Side-chain replacements in a nanobody against a DUF1801 protein

The starting design is a nanobody that sits on a DUF1801 domain-containing protein from a Euryarchaeota archaeon. Its CDR3 lies across the target's strands and a neighboring loop, while CDR1 and CDR2 reach a helical patch.

Target: MKNDKFVFLWSQIVELVKLECEGLNIIREQPGDLRIETLEGRPFVTIRIQRRHVGVYLLPLYYHQHLITKYIDELRKGKTTLYFTQNTNVDEVEIRNLIQNCRTMIGRY

Starting nanobody: DVQLVESGGGLVNPGGSLRLSCAASGRTESIYAMGWFRQAPGKEREFVVAINWNGDTSDAVSLEGRFTISRDNAKNTVYLQINSLRPEDTAVYYCASSTAGFDIKFFEEDIADYWGQGTLVTVSS

Predicted structure:
């Protein structure tokens, strides 16, 4: 089943992202669906299992595209959405750095 | 805990126009995007049009621009204007909202958090 592949990938990404989201509001966490807001209730990051990928939705990137590296740009579809598949090389440093940098944008988006 | 209430559905003649409304209440400050989906009899629910809090919009290309969304922030209400109605536009129209930050061009059913009860639009043949 293709969904079994995405459960592991989703969990891997969630672990990396949550390391950088201490103190933010987790408004949903269940298998295949993580949603985190700022304390003011503004969207920060969503990580969802979709039919053919794991989607990472980062609202700060809509306003602060200067944070995007070459690695992140190759995953990007649109301004705020990253697509991960079973063939994606998950670069832990790049992902954690992106989330850290997006976090510094809280209050500025 | 956002509540969405659609209104404005009804029976219309082909070639006519209709305006649907969706009023949001509850934690409306958390809403990033609102949009419209529809479900015709015997079909899957499909995306129609959406607008984000910044005013960017997206619509389904197959609908040929006949569907336009607008927003009244003072009333926490979005509107769906449907023009040049055709019998195949007969469906239940659903308002949906999302708190997730995403590119409005990719407003999918799975990212919606809250749904209205739907309002029926019937286009006579």
């Amino acid at each position: 089943m293709k969904n079994d592949k995405f459960v592991f990938l989703w969990s891997q990404i969630v672990e990396l992202v949550k390391l950088e989201c201490e103190g933010l509001n987790i408004i949903r966490e269940q298998p295949g669906d993580l949603r985190i807001e700022t304390l003011e209730g503004r969207p920060f990051v969503t990580i969802r299992i979709q039919r053919r990928h794991v989607g990472v939705y980062l609202l700060p990137l809509y306003y602060h595209q200067h944070l995007i590296t070459k690695y992140i740009d190759e995953l990007r579809k649109g301004k705020t959405t990253l697509y991960f598949t079973q063939n994606t090389n998950v670069d832990e440093v790049e992902i954690r750095n992106l989330i850290q940098n997006c976090r510094t944008m809280i209050g500025r988006y | 805990d956002v509540q969405l209430v659609e209104s404005g559905g009804g029976l219309v003649n082909p070639g006519g126009s209709l305006r649907l409304s969706c009023a949001a209440s509850g934690r409306t400050e958390s809403i990033y995007a609102m949009g419209w989906f529809r479900q015709a009899p015997g079909k899957e629910r499909e995306f129609v049009v959406a607008i984000n809090w910044n005013g960017d919009t997206s619509d389904a290309v197959s609908l040929e621009g006949r569907f336009t969304i607008s927003r009244d922030n003072a009333k926490n209400t979005v509107y769906l204007q449907i023009n040049s109605l055709r019998p195949e536009d007969t469906a239940v129209y659903y308002c949906a909202s999302s708190t997730a930050g995403f590119d409005i061009k990719f407003f999918e059913e799975d990212i919606a958090d809250y749904w209205g009860q739907g309002t029926l639009v019937t286009v006579s043949s």

Numbering runs sequentially along each chain and follows no antibody scheme. Binder Y32, W53 and D56 meet the target's helical L59, Y63 and Y62, respectively. In CDR3, F102 and I111 rest on target Y57, D103 holds the target loop at K79 and T80, and D113 pairs with target R35 and R48. All structures, and all verdicts on whether binding rises, falls or holds, come from computation rather than measurement. Each design modifies the parent sequence, meaning the best so far.

1. Binder I111 lies against target Y57, and its backbone hydrogen-bonds to target R48. What does I111V do? Result: The ranking is about the same, and the parent sequence stays. Valine keeps the Y57 contact but loses the hydrogen bond. New contacts elsewhere, including binder T99 with target R35, may compensate.

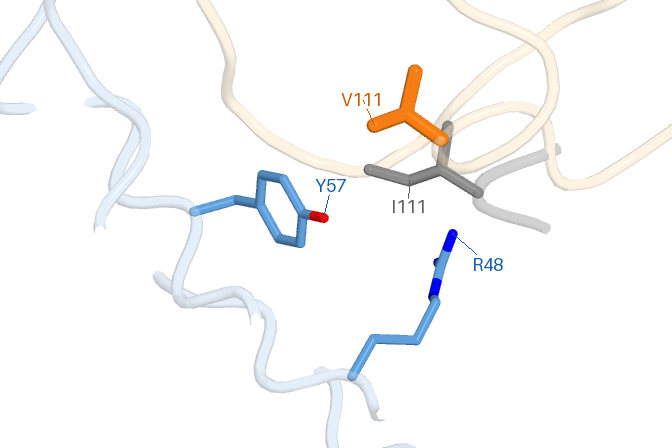
I111V beside target R48 and Y57, with the old side chain gray, the new one orange and target residues blue. Each close-up shows one of several predicted models, with close polar atoms joined by dashes; a bond that most other predictions lack is treated as absent in the text.

2. The ring of binder F102 rests on target Y57. How does F102D fare? Result: Predicted affinity is essentially unchanged, and the replacement is not kept. Aspartate leaves Y57 and hydrogen-bonds with target K79, T80 and T81, apparently trading nonpolar packing for polar contacts of similar worth.

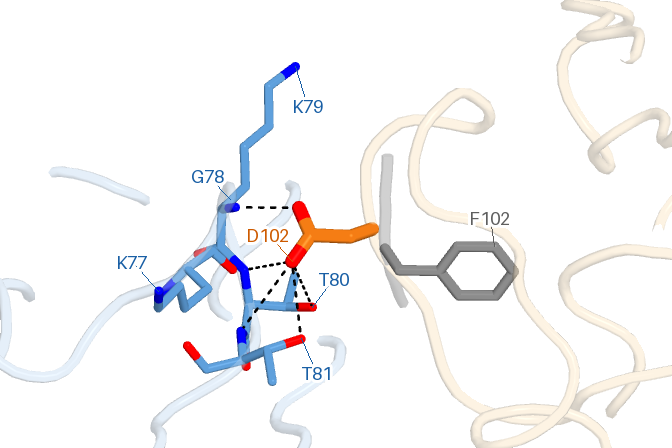
F102D near target K77 through T81, with the old binder laid onto the new pose.

3. Binder D56 hydrogen-bonds to target Y62, and binder D113 forms salt bridges with target R35 and R48. What follows from D56N+D113V? Result: The design ranks worse and is dropped. It has no reliable modelled pose. Removing an acid beside the arginines is a plausible cost, but the two replacements cannot be judged separately.

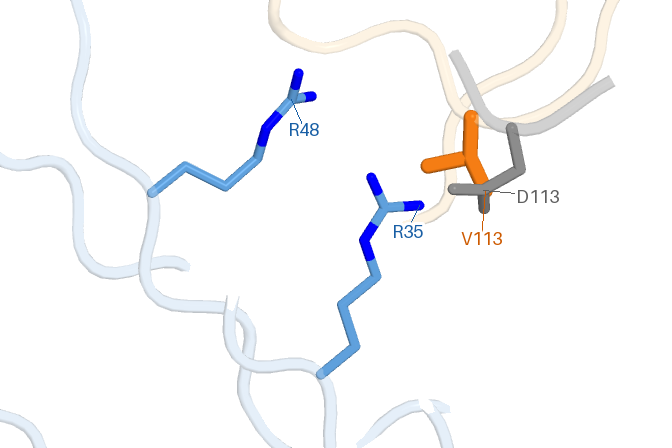
D113V with target R35 and R48.

4. Binder D103 hydrogen-bonds to the backbone of target K79 and, through its own backbone, to target T80. How does D103N compare? Result: It is disfavored by the calculation, so the parent sequence stands. The binder's placement becomes uncertain. Since asparagine is nearly the same size, this lysine-bearing loop may prefer aspartate's charge or its hydrogen-bond acceptors.

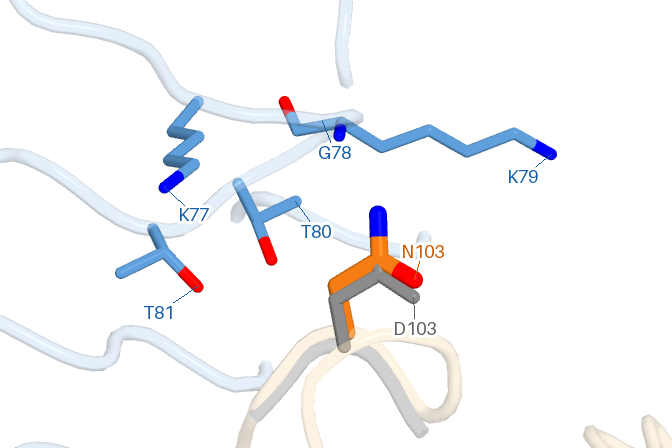
D103N with target K77 through T81.

5. Binder T99 grazes target I27, R35, E37 and P43, binder A112 brushes target R48, and binder D113 pairs with target R35 and R48. What happens with T99W+A112G+D113G? Result: Predicted affinity decreases, and none is retained. No dependable pose emerges. Tryptophan's bulk, glycine's flexibility and the lost charge could each contribute.

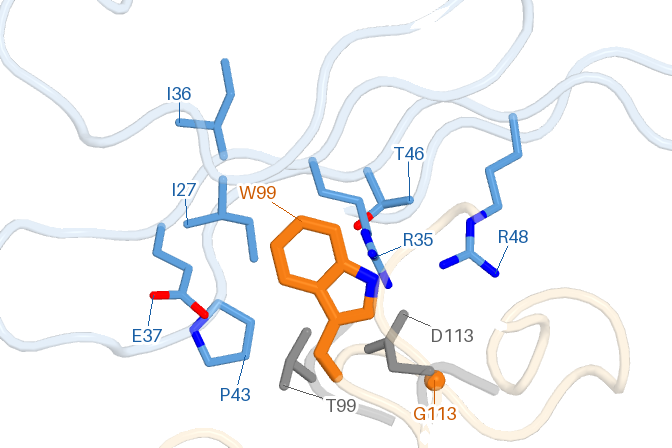
T99W+D113G near target R35, E37, P43 and R48, with the variant laid onto the earlier design's pose.

6. Binder T99 makes only glancing contact around target R35 and E37. What is the effect of T99E? Result: The design ranks better and becomes the parent sequence. Glutamate forms a salt bridge with R35, which probably outweighs repulsion from nearby E37. Binder G101 and D103 also gain contacts with the target loop.

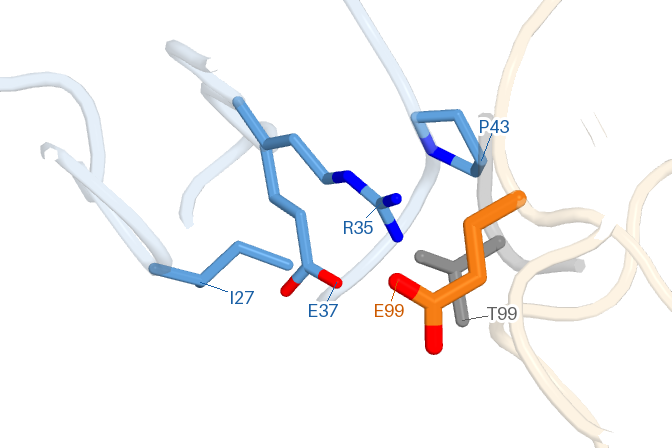
T99E among target I27, R35, E37 and P43.

7. Binder Y32 leans on target L59, and binder A100 on target T46 and Y57. How does Y32L+A100V fare? Result: Predicted affinity increases, and both replacements carry forward. Leucine reaches target P43 as well as L59, while valine keeps alanine's partners. Binder E99 gains a salt bridge to target R48, and binder F102 adds target L58 and L59, although some contacts with target R42 and T80 disappear. A fuller nonpolar fit may explain the gain, which belongs to the pair.

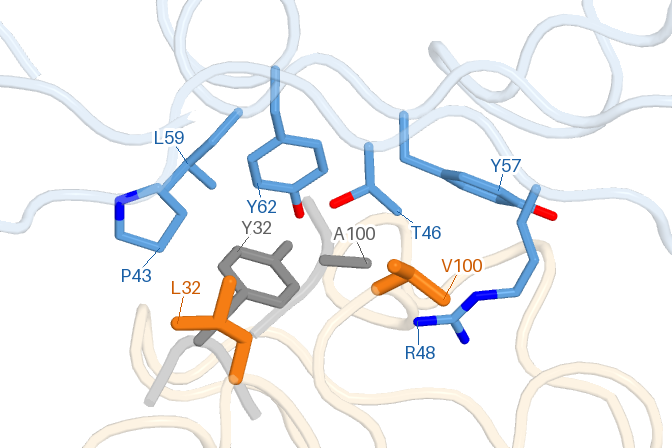
Y32L+A100V with target P43, T46, Y57 and L59.

8. Binder F102 contacts target Y57, L58, L59 and Y62; binder F106 covers target K77, T81 and Y83; binder I111 meets target Y57. What does F102Y+F106E+I111H do? Result: It ranks about level with the parent sequence, which is retained. The pose shifts. Tyrosine hydrogen-bonds to target R48, glutamate pairs with K77 and bonds to Y83, and histidine makes little contact. Binder E99 loses salt bridges to target R28 and R48, so gains and losses may cancel.

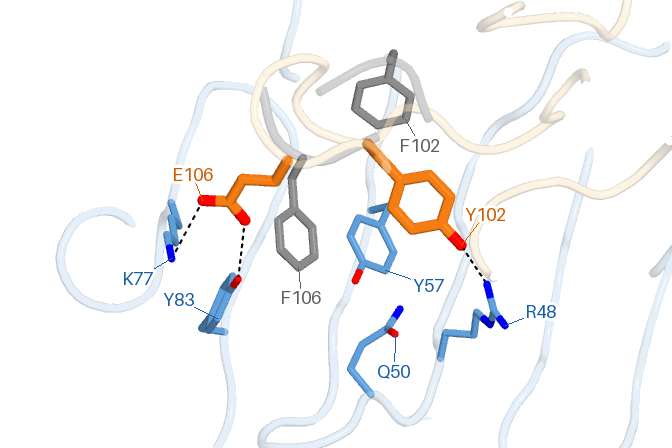
F102Y+F106E near target R48, Y57, K77 and Y83, with the old binder laid onto the new pose.

9. Binder D103 now nestles against target G78 and K79, hydrogen-bonding to the target backbone from K79 to T81 and to the T81 side chain. What comes of D103F? Result: The design ranks far worse and is discarded. Phenylalanine still touches G78 and K79 but makes none of those bonds, suggesting that packing alone serves this loop poorly.

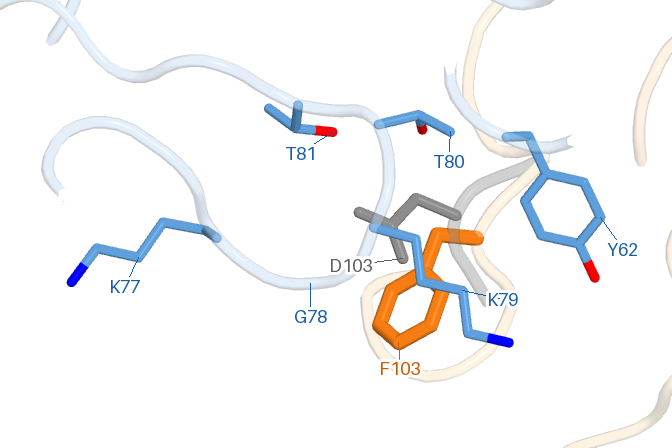
D103F with target Y62 and K77 through T81.

10. Binder I111 sits against target Y57. How does I111L compare? Result: The calculation favors it, and L111 enters the parent sequence. Leucine also sits against Y57, while binder D103 loses a hydrogen bond to target T81. These contacts do not explain the improvement.

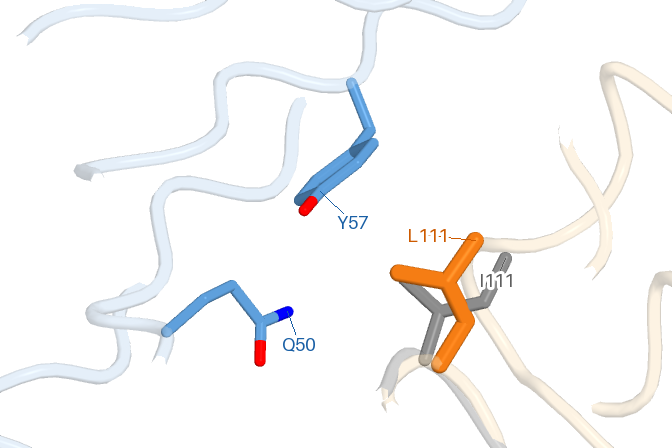
I111L beside target Q50 and Y57.

11. Binder L32 touches target P43 and L59, binder D56 bonds to target Y62, and binder F102 lies on target Y57, L58, L59 and Y62. What follows from L32S+D56R+F102I? Result: Predicted affinity decreases sharply, leaving the parent sequence in place. Serine makes no lasting contact, and isoleucine only skims target T80. Arginine keeps the Y62 bond but brings positive charge near target K79. Lost packing and repulsion may both contribute.

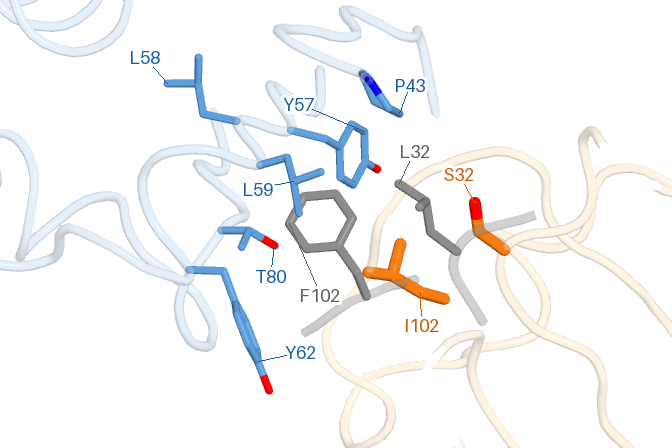
L32S+F102I with target P43, Y57, L59, Y62 and T80.

12. Binder L32 meets target P43 and L59, binder D103 bonds to the target backbone from K79 to T81, and binder F106 rests on target K77, G78 and T81. How does L32F+D103W+F106L fare? Result: It is strongly disfavored by the calculation and set aside. The binder cannot be placed with confidence. Earlier replacements at 103 make the lost aspartate a likely cause, though it is not isolated here.

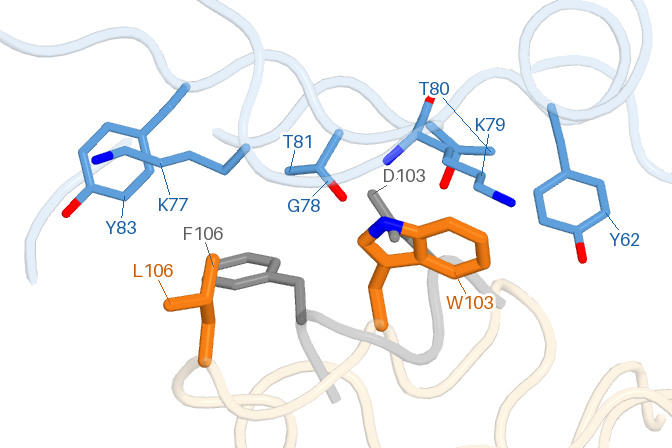
D103W+F106L with target K77 through T81 and Y83.

13. Binder F102 fits against target Y57, L58, L59 and Y62. What does F102Y do alone? Result: The design ranks worse and is not adopted. Tyrosine retains Y57 and Y62 and hydrogen-bonds to the L58 backbone, but packing against L58 and L59 is lost. In this setting, the new bond may not repay that loss.

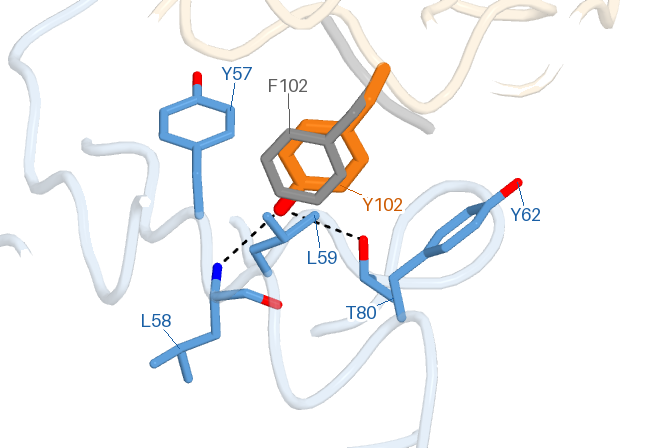
F102Y with target Y57, L58, L59 and Y62.

14. Binder F106 lies over target K77, G78 and T81. What is the effect of F106H? Result: Predicted affinity decreases, so phenylalanine stays. Histidine keeps those neighbors and adds a hydrogen bond to target Y83, while binder W53 loses its packing on target L59 and Y62. That loss, or the cost of burying a more polar ring, could be responsible.

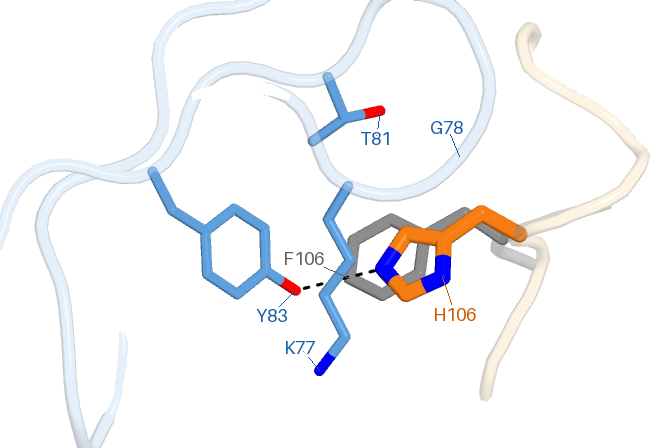
F106H with target K77, G78, T81 and Y83.

15. Binder V100 contacts target T46, R48 and Y57, and binder L111 shares Y57. What happens with V100F+L111F? Result: The pair is disfavored by the calculation and left behind. The rings keep those partners, and F100 adds target R35. Binder D113 gains a salt bridge to R35, but binder E99 loses its R35 packing and its bridge to R48. The added bulk may disturb the arrangement around these arginines.

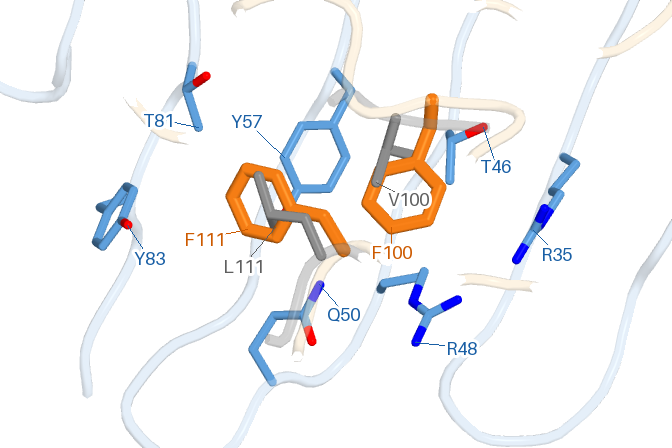
V100F+L111F with target R35, T46, R48 and Y57.

16. Binder L32 touches target P43 and L59, binder S98 has no consistent partner, and binder F102 meets target Y57, L58, L59 and Y62. How does L32Y+S98T+F102Y compare? Result: It ranks better, and all three are kept. The restored Y32 holds P43 and L59 and hydrogen-bonds to target R42. Threonine brushes target R48, and binder Y102 rests on target Y57, L59 and T80. Binder D103 gains contacts with T80, binder N54 replaces N52 in bonding to target Y62, and binder W53 loses a bond to target Y63. Because F102Y alone ranks worse, the gain seems to depend on one or both of its companions.

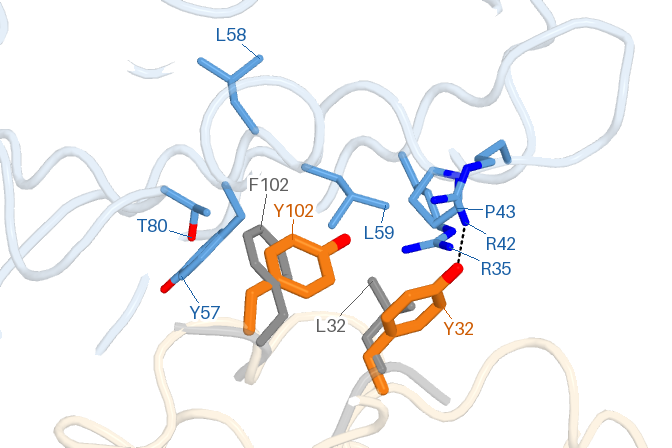
L32Y+F102Y with target R42, P43, Y57, L59 and T80.

Design 16 is the best overall. It carries S98T+T99E+A100V+F102Y+I111L, ranks far better than the start, and has a confidently predicted interface.

Final nanobody: DVQLVESGGGLVNPGGSLRLSCAASGRTESIYAMGWFRQAPGKEREFVVAINWNGDTSDAVSLEGRFTISRDNAKNTVYLQINSLRPEDTAVYYCASTEVGYDIKFFEEDLADYWGQGTLVTVSS

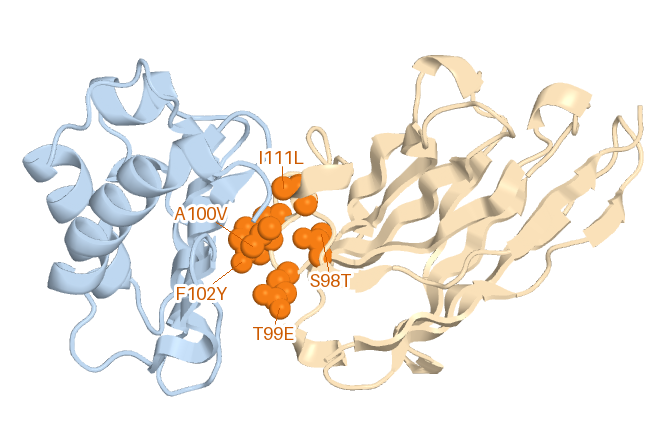
The whole final complex, with the target pale blue, the binder pale orange and side chains that differ from the start as orange spheres.

The predictions favor acidic side chains facing the target's basic surface. Binder E99 pairs with target R28, R35 and R48, binder D113 with target R48, and binder D110 with target K2 and R51. Aspartate is preferred at binder position 103, where it hydrogen-bonds to the target from K79 to T81; every design that replaces it ranks worse.

Around target Y57, the predictions favor medium-sized nonpolar side chains, valine at binder position 100 and leucine at 111. An aromatic ring suits 102, although the choice of ring depends on other positions and aspartate is tolerated in the starting design. Tyrosine or leucine at 32 covers target P43 and L59, and phenylalanine at 106 covers target K77 and G78. Binder W53, N54 and D56 supply packing and hydrogen bonds around target Y62.

The calculations argue against histidine at 106, phenylalanines at 100 and 111 together, and the tested combinations that remove D113 or strip packing from 32 and 102 while placing a positive charge at 56. An added hydrogen bond is not by itself enough to raise predicted affinity, particularly when packing is lost with it.